The target is sterile alpha motif domain-containing protein 3-like, from Clupeocephala: MRTTGKYFWRVLDQNENEDPDPDPDFHGLFGVLQSALRDVQVEMQCRYCKFSAQHQDNLDSHTRGLLKMYRAKANQGKGREMEALLENLDCQTTNLTAHRRCTVLRGLPLYMREEPSISKTLLDTEALEDHTKNVKIGIFEVVKGSAEPSRSHTSVVNVAVVLEEEVVMANLPDYTNAFILLFGLLYALNIEYTKDLKYTFEVVQKVFLHLGNECTARVQSLKNKLSHI

The starting design is a 91-residue minibinder: MSLPEEFDARMEKLVERVRSLLKELAENKGDPEKAASIISDIQNTIREMIAESKRANRLAENNNEDFFKVIILAYKHFGLVHNLLKEAAKQ

Computed backbone of the complex, before any changes:
Amino acid sequence: MRTTGKYFWRVLDQNENEDPDPDPDFHGLFGVLQSALRDVQVEMQCRYCKFSAQHQDNLDSHTRGLLKMYRAKANQGKGREMEALLENLDCQTTNLTAHRRCTVLRGLPLYMREEPSISKTLLDTEALEDHTKNVKIGIFEVVKGSAEPSRSHTSVVNVAVVLEEEVVMANLPDYTNAFILLFGLLYALNIEYTKDLKYTFEVVQKVFLHLGNECTARVQSLKNKLSHI
Amino acid sequence: MSLPEEFDARMEKLVERVRSLLKELAENKGDPEKAASIISDIQNTIREMIAESKRANRLAENNNEDFFKVIILAYKHFGLVHNLLKEAAKQ
Repeated sequence: MRTTGKYFWRVLDQNENEDPDPDPDFHGLFGVLQSALRDVQVEMQCRYCKFSAQHQDNLDSHTRGLLKMYRAKANQGKGREMEALLENLDCQTTNLTAHRRCTVLRGLPLYMREEPSISKTLLDTEALEDHTKNVKIGIFEVVKGSAEPSRSHTSVVNVAVVLEEEVVMANLPDYTNAFILLFGLLYALNIEYTKDLKYTFEVVQKVFLHLGNECTARVQSLKNKLSHI
Repeated sequence: MSLPEEFDARMEKLVERVRSLLKELAENKGDPEKAASIISDIQNTIREMIAESKRANRLAENNNEDFFKVIILAYKHFGLVHNLLKEAAKQ
């Protein structure tokens, strides 16, 4: 996994022919700096893998209960988007654990009656940077542009995280990893959760990850329901 | 101060030293020996930034929140220096 974010996120990924050749006096300085950035990125990738694995395990402990709750809500006829999400899950025949994790995370805003507005799907022929205007937080999923009649299998080739109109990380393997990273960045940088997803992020923070203390009444209600399943 | 805040402050001082040295380099273009000395000082300042980053990473070893904050700050400050060097190299 690699990042392809802004200026300082992209320094290690630059093709030397894409930048002006540095003055020979500066060549050694750029070399030392690039080595330092590479070392920092390697450490981040290693820690990210451990962070992602730990949080996926925490998510898994709640997956069965949450899916039961999602299905109950869909059966009440009050969630066409939830019904569609669950139908997509039920069509999967491989990578079921990964699909369940993804479904749980995509369904949280729907279940919490919030706007599920952070995800956008792009074709692999589109530049990510063309779509970041006015995006405070987002997850961009890049797919192959051939999803015609058969929709049972969509090839996601890239997932990216957007903060403050900038792609801060890309080439993530799936929505789950992107969501976990996005939450980690929001929490670590003390960025206020958007109004549209405040309860969704609170569930991740306080129910899945046990970070912080008191839940809002809405999240506490969810937590109580999970404990009885 | 928290570990990320202390690290940020230490790195800010080092970035400002790079900025000052680059200004001095521009003023001494006509003196090859002094320019070489200034470039050596810039290199040593970058090595100090590397050492500070490694120290902060070790101190954040058991705290994921601090570790991610330190890493993001390291990217920020090394990126700032990279941009400063790019602009200076064009002149």

The site is largely helical. One target helix presents a hydrophobic stripe of Phe26, Leu29, Phe30, Leu33, Ala36, Leu37 and Val40, which continues toward Met44, Arg47 and Phe51, with the acidic Asp39 and Glu43 alongside. Target Phe8 and the helix bearing Leu185, Ala188 and Leu189 add further nonpolar surface. The binder covers the site mainly with its second and third helices.

Every structure and outcome here reflects a computational model's view of the interface, and none is a laboratory measurement. Each mutant is built on and compared with the template, the best design so far.

## Mutant 1: positions 61, 78 and 89

For Glu61Tyr + Phe78Trp + Ala89Trp, the prediction is weaker binding than the starting template. In the template, binder Glu61 on helix 2 makes a backbone hydrogen bond with target Arg47. On helix 3, Phe78 lies against target Leu33, Ala36, Leu37 and Val40, and Ala89 meets target Phe26. The mutant cannot be placed reliably on the target, so there are no new contacts to compare. Crowding by the larger rings is plausible, but no single edit can be blamed.

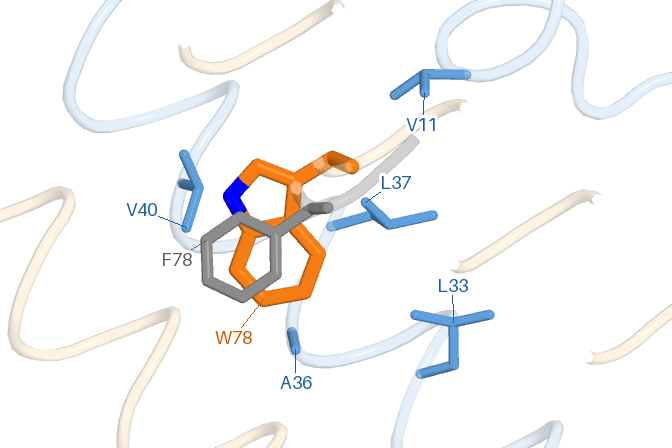
Phe78Trp is shown with the old side chain in gray, the new one in orange, and target Leu33, Ala36, Leu37 and Val40 in blue. Here and below, any dashes link polar atoms that lie close in one sampled model; some don't hold up in repeat predictions, and the text doesn't count them.

## Mutant 2: positions 64, 72 and 74

The modelled effect of Asn64Phe + Ile72Arg + Ala74Ile is to strengthen binding. All three lie on helix 3. Binder Phe64 gives up the asparagine's hydrogen bond to target Arg47, keeps target Phe51 and reaches target Gln54 and Leu209. Binder Arg72 leaves target Leu185 and Leu189 for Tyr187 and Ala188, hydrogen bonding to the Tyr187 backbone. Binder Ile74 rests on target Val40, which alanine only grazed.

The binder also shifts, and its Glu61 forms a salt bridge with target Arg47. The credit cannot be divided here, and all three edits enter the template.

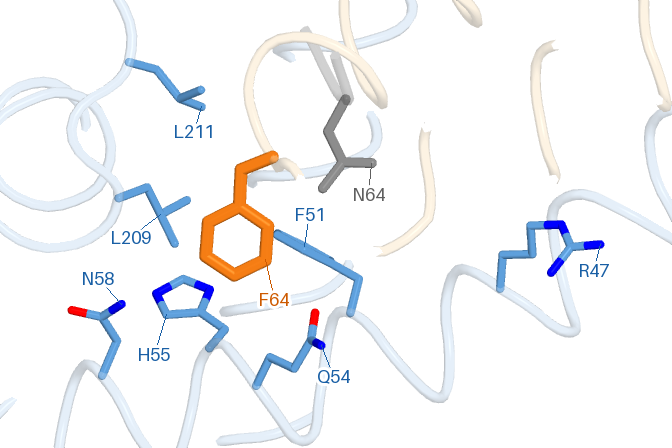
Asn64Phe is shown with target Arg47, Phe51, Gln54 and Leu209.

## Mutant 3: positions 57 and 75

Following Asn57Leu + Tyr75Leu, the binder is expected to hold the target far more tightly. On helix 2, Asn57 hardly reaches the target, whereas Leu57 settles against target Glu43 and Met44. On helix 3, the smaller Leu75 keeps target Phe8 but lets go of Met44 and Leu189. Binder Phe67 now meets target Met44, and binder Phe68 trades target Phe51 for Tyr48. Better nonpolar packing around Met44 may explain the gain. Both edits are carried forward.

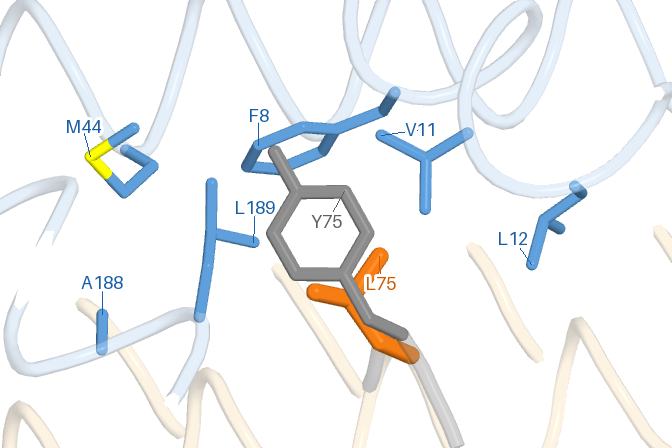
Tyr75Leu is shown with target Phe8, Met44 and Leu189.

## Mutant 4: position 85

Leu85Phe is predicted to be detrimental to binding. Binder Leu85, late in helix 3, sits on target Leu29 and Phe30, and the phenylalanine adds target Leu33. Elsewhere, binder Lys54 gains a salt bridge to target Asp39, but binder Phe67 and Phe78 lose target Met44 and Ala36, respectively. The ring may gain its local contact at the expense of fit along the helix. The template keeps leucine.

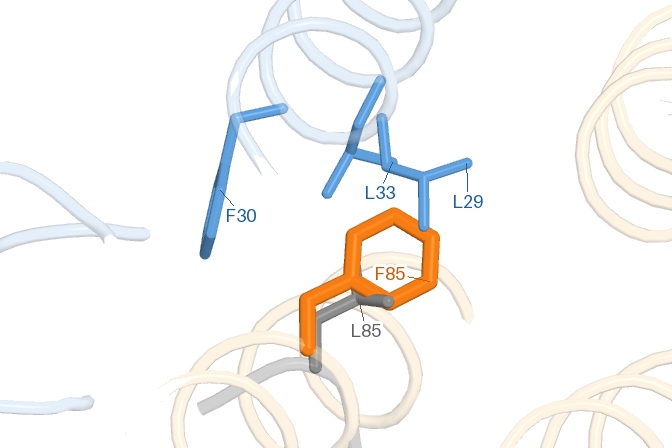
Leu85Phe is shown with target Leu29, Phe30 and Leu33.

## Mutant 5: position 72

With Arg72Ile in place, predicted binding rises. Restoring the starting residue removes the hydrogen bond to the backbone of target Tyr187 and puts a branched hydrocarbon against target Tyr7, Leu185, Ala188 and Leu189. The binder repositions, and its Lys54 pairs with target Asp39.

This nonpolar patch appears to suit isoleucine better than a charged hydrogen bond donor. By inference, mutant 2 owed its gain to one or both of its other edits. Ile72 goes into the template.

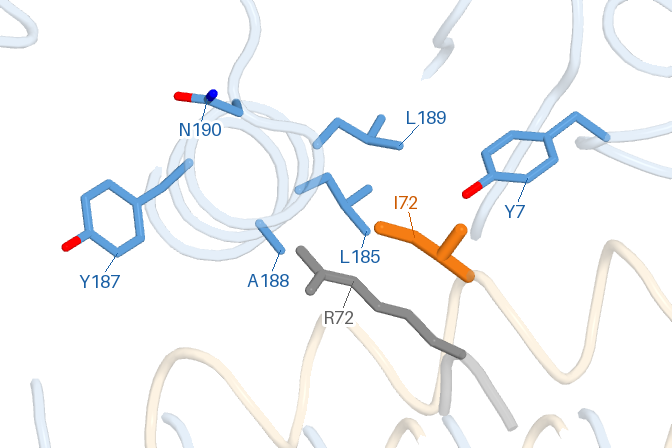
Arg72Ile is shown with target Tyr7, Leu185, Tyr187, Ala188 and Leu189.

## Mutant 6: positions 54 and 75

According to the model, Lys54Arg + Leu75Ser moves binding downward. On helix 2, Arg54 stays against target Glu43 but lacks the lysine's salt bridge to target Asp39. Binder Ser75 still touches target Phe8 and adds a hydrogen bond to its backbone. The cost could come from the missing ion pair, from a small polar group replacing leucine beside an aromatic ring, or from both. Neither edit is kept.

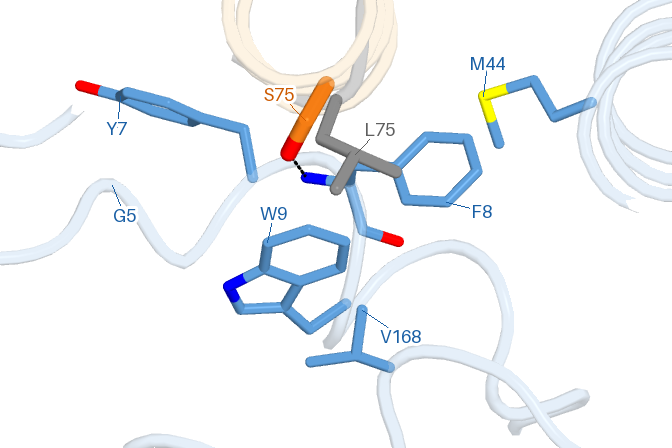
Leu75Ser is shown with target Tyr7, Phe8, Trp9 and Val168.

## Mutant 7: position 82

For His82Phe, the computed verdict is binding about unchanged. Binder His82 on helix 3 contacts target Trp9 and Leu33. Phenylalanine keeps Leu33 and exchanges Trp9 for target Phe30, while binder Lys86 loses its own contact with Phe30. This looks like an even trade, and histidine stays.

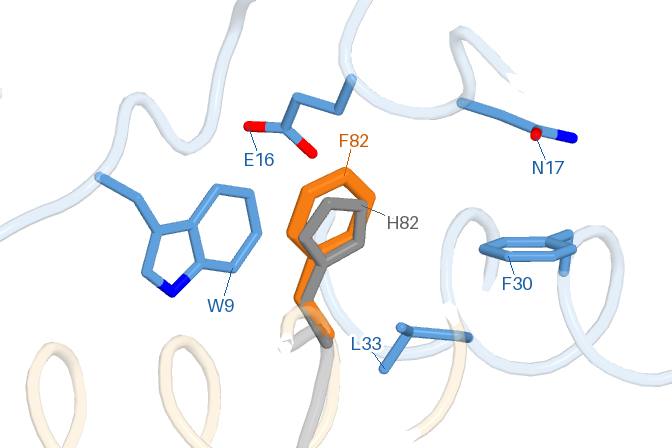
His82Phe is shown with target Trp9, Phe30 and Leu33.

## Mutant 8: positions 39 and 82

The predicted effect of Ile39Glu + His82Phe is to leave binding much as it is. Binder Phe82 again meets target Phe30 and Leu33. On helix 2, Glu39 retains the isoleucine's contact with target Leu29 but loses target Asp25, and binder Lys29 gains a salt bridge to target Asp23. Since His82Phe alone is about neutral, binder position 39 seems to tolerate a charge, perhaps because it lies near the rim. The template is unchanged.

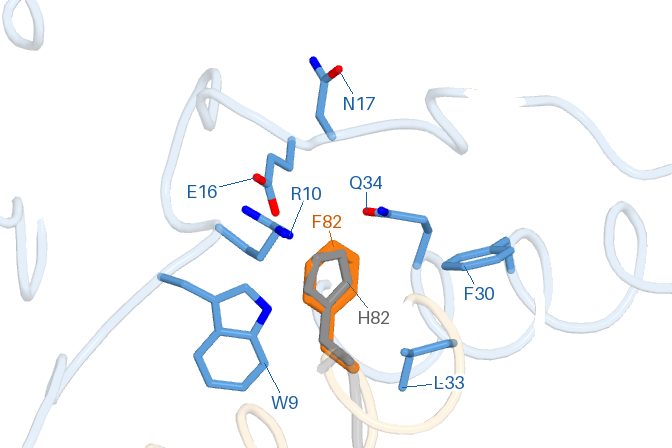
His82Phe is shown with target Trp9, Phe30, Leu33 and Gln34.

## Mutant 9: positions 19, 57 and 58

Following Arg19Tyr + Leu57Tyr + Arg58Lys, the design is expected to bind far less tightly. Position 19 on helix 1 has no consistent target contact in either form. Binder Lys58 drops the arginine's contact with target Arg47, removing both some packing and a close approach of like charges. Binder Tyr57 touches target Glu43, Met44 and Arg47, just as leucine does, but the bridge from binder Lys54 to target Asp39 disappears.

Tyrosine may be too bulky here, although the contacts do not explain so large a drop. The edits are set aside.

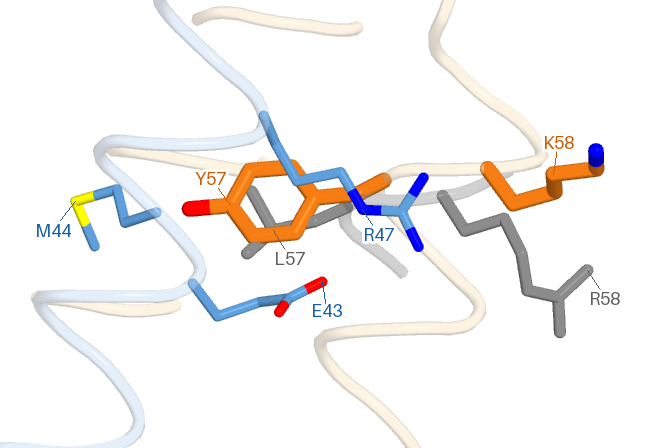
Leu57Tyr and Arg58Lys are shown with target Glu43, Met44 and Arg47.

## Mutant 10: positions 54 and 67

Lys54Arg + Phe67Leu is modelled as harmful to binding. Leu67 on helix 3 keeps the ring's partners, target Arg47, Tyr48 and Phe51, though with less surface to offer, and binder Phe64 loses target His55. As in mutant 6, binder Arg54 fails to pair with target Asp39, and new salt bridges elsewhere apparently do not compensate. The repetition casts suspicion on Lys54Arg without isolating it. Lys54 and Phe67 remain in the template.

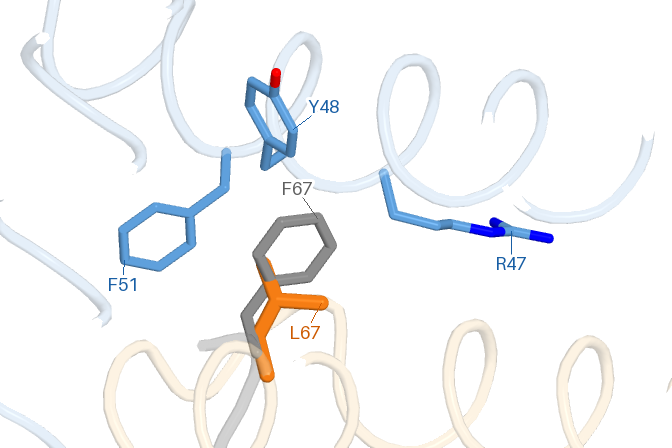
Phe67Leu is shown with target Arg47, Tyr48 and Phe51.

## Mutant 11: positions 58 and 82

With Arg58Glu + His82Met in place, computed binding stays roughly level. Binder Glu58 still lies against target Arg47 and removes the like-charge pairing, but forms no salt bridge. Binder Met82 contacts target Phe30 and Leu33, as phenylalanine did. Unless the edits offset each other, repulsion between the arginines seems to cost little. Neither edit is adopted.

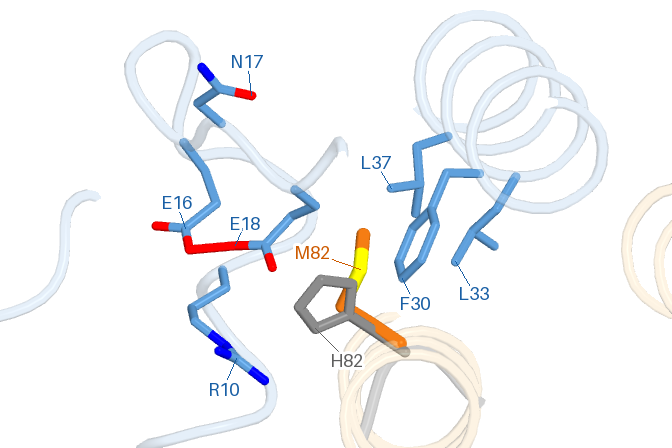
His82Met is shown with target Phe30, Leu33 and Leu37.

## Mutant 12: positions 86 and 89

In the model, binding moves downward after Lys86Asn + Ala89Trp. Both sit at the end of helix 3. Binder Asn86 retains the lysine's contact with target Phe30, and binder Trp89 keeps target Phe26 and Phe30 while reaching Pro20. These contacts give no clear reason for the loss. Ala89Trp also appears in mutant 1, so its bulk is a suspect, but removing a positive charge near the target's acidic stretch could matter too. The template stands.

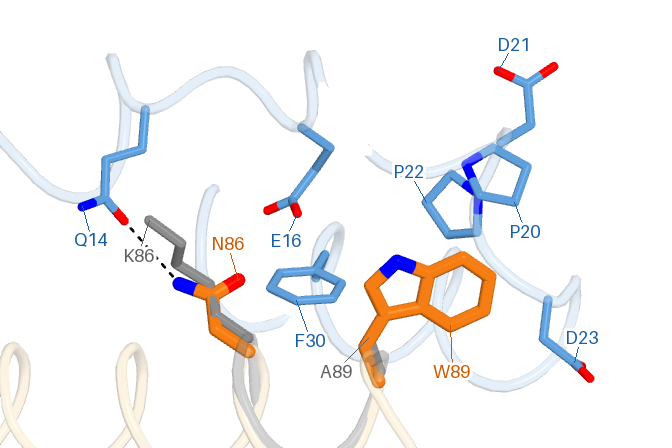
Ala89Trp and Lys86Asn are shown with target Pro20, Asp21, Asp23 and Phe30.

## Mutant 13: positions 67 and 78

For Phe67Lys + Phe78Trp, the prediction is greatly weakened binding. Binder Lys67 keeps only target Phe51, losing Tyr48 and Arg47, whose positive charge may repel it. Binder Trp78 extends from target Leu37 and Val40 onto Leu33 and Ala36, and the binder changes position. The larger ring may wedge the helices apart, which would also fit mutant 1, but either edit could be responsible. Both are dropped.

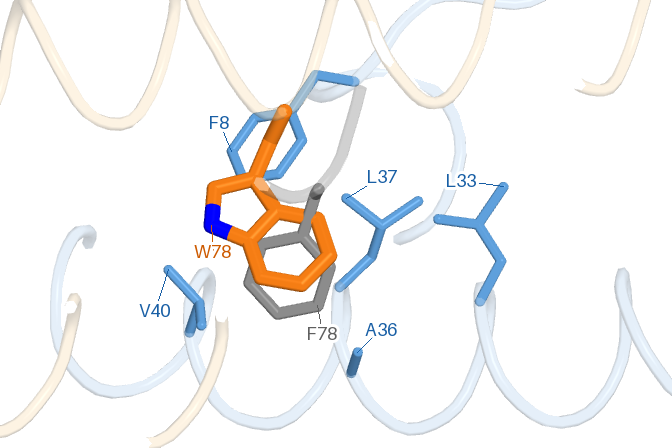
Phe78Trp is shown with target Leu33, Ala36, Leu37 and Val40.

## Mutant 14: positions 68 and 82

The expected effect of Phe68Trp + His82Ile is to weaken binding sharply. Trp68 on helix 3 occupies the same pocket as phenylalanine, formed by target Tyr48, Phe51, Leu181, Gly184 and Leu185, but nearby binder Ile72 loses its hold on Leu185. Binder Ile82 leaves target Trp9 and contacts Val11, Leu33 and Leu37.

The tolerance of position 82 for phenylalanine and methionine points toward an overfilled pocket at 68. However, a beta-branched isoleucine may carry a penalty of its own. Neither edit goes forward.

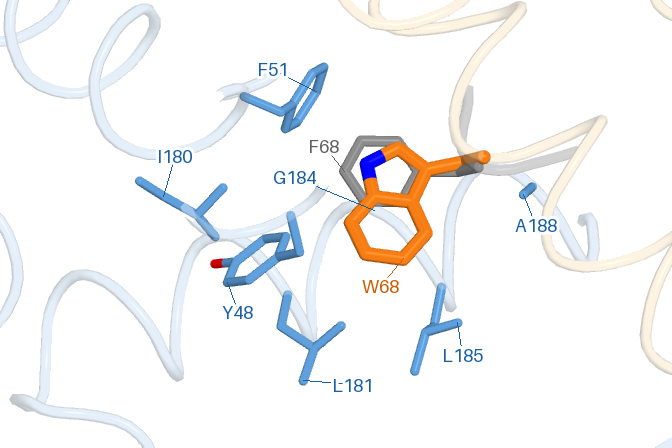
Phe68Trp is shown with target Tyr48, Phe51, Leu181, Gly184 and Leu185.

## Mutant 15: positions 43 and 68

Gln43Glu + Phe68Met is predicted to benefit binding. Binder Glu43 on helix 2 touches target Leu29 and Val32, as glutamine does. Binder Met68 keeps most of its pocket, exchanging target Phe51 for Ala188. Binder Ile46 gains target Leu33, while binder Phe64 moves onto target Ile180 and away from Phe183, Leu209 and Leu211.

A flexible methionine may fit the pocket better than a rigid ring, though the new charge could also contribute. Both edits join the template.

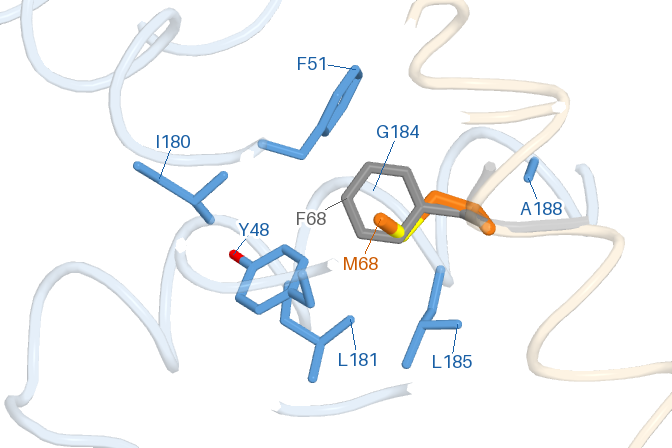
Phe68Met is shown with target Tyr48, Phe51, Leu181, Leu185 and Ala188.

## Mutant 16: positions 57 and 64

With Leu57Val + Phe64Ser in place, modelled binding falls steeply. Binder Phe64 spans target Phe51, His55, Ile180 and Gly184, whereas serine reaches only Phe51. The shorter binder Val57 keeps target Met44 and swaps target Glu43 for Arg47. Binder Ile46 and Phe78 also lose contacts along the hydrophobic stripe. Both edits remove nonpolar surface, the probable cause of the loss, and neither is retained.

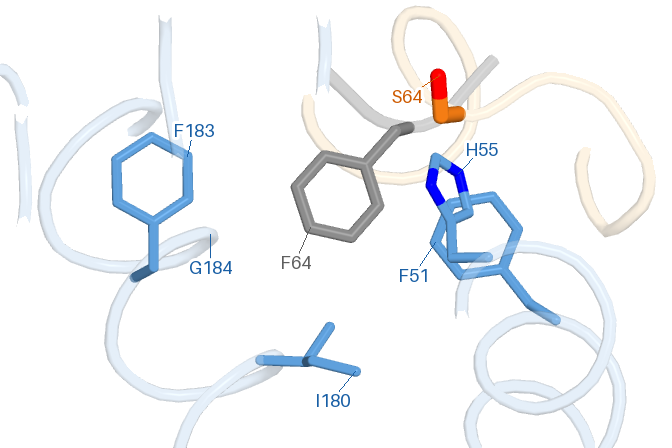
Phe64Ser is shown with target Phe51, His55, Ile180 and Gly184.

## The final design and what the predictions favor

The best design overall is mutant 15: MSLPEEFDARMEKLVERVRSLLKELAENKGDPEKAASIISDIENTIREMIAESKRALRLAENNFEDFMKVIILILKHFGLVHNLLKEAAKQ

It differs from the start by Gln43Glu + Asn57Leu + Asn64Phe + Phe68Met + Ala74Ile + Tyr75Leu. Its predicted binding is far better, and its interface is modelled with confidence.

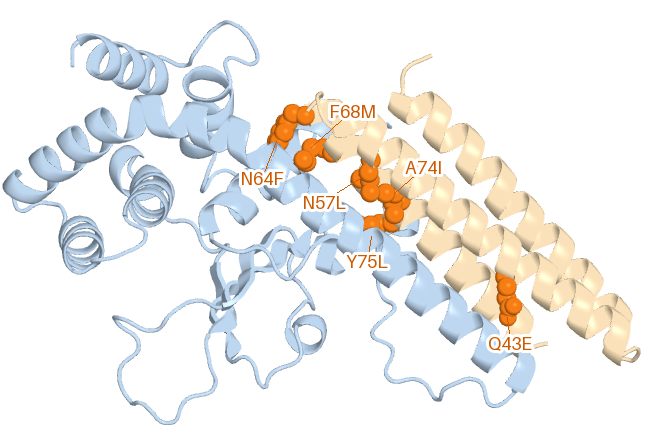
The whole final complex is shown with the target in pale blue, the binder in pale orange, and side chains that differ from the start as orange spheres.

The predictions favor a continuous nonpolar face on binder helices 2 and 3, with each side chain sized to its patch. On helix 3, that means an aromatic ring at 64 between target Phe51 and Ile180, another at 67 against target Arg47 and Tyr48, and a flexible methionine at 68. Medium aliphatic residues suit the neighboring positions: leucine at 57 on target Met44, isoleucine at 72 on target Leu185 and Leu189, isoleucine at 74 on target Val40, and leucine at 75 on target Phe8. Binder Phe78, Leu85 and Ala89 continue along the stripe. Of these preferences, only those at 72 and 85 rest on single edits.

At the polar edge, the favored design pairs binder Lys54 with target Asp39 and binder Glu61 with target Arg47. Binder positions 39 and 58 appear to accept glutamate, and 82 accepts phenylalanine or methionine, with no predicted gain.

The predictions disfavor arginine at binder position 72 and phenylalanine at 85. On the less direct evidence of combined edits, they also argue against tryptophan at 68, 78 or 89, tyrosine or valine at 57, serine at 64 or 75, lysine or leucine at 67, and arginine at 54. A side chain that reaches more of this target, or adds a hydrogen bond, often fares worse in the model than a nonpolar one that already fits.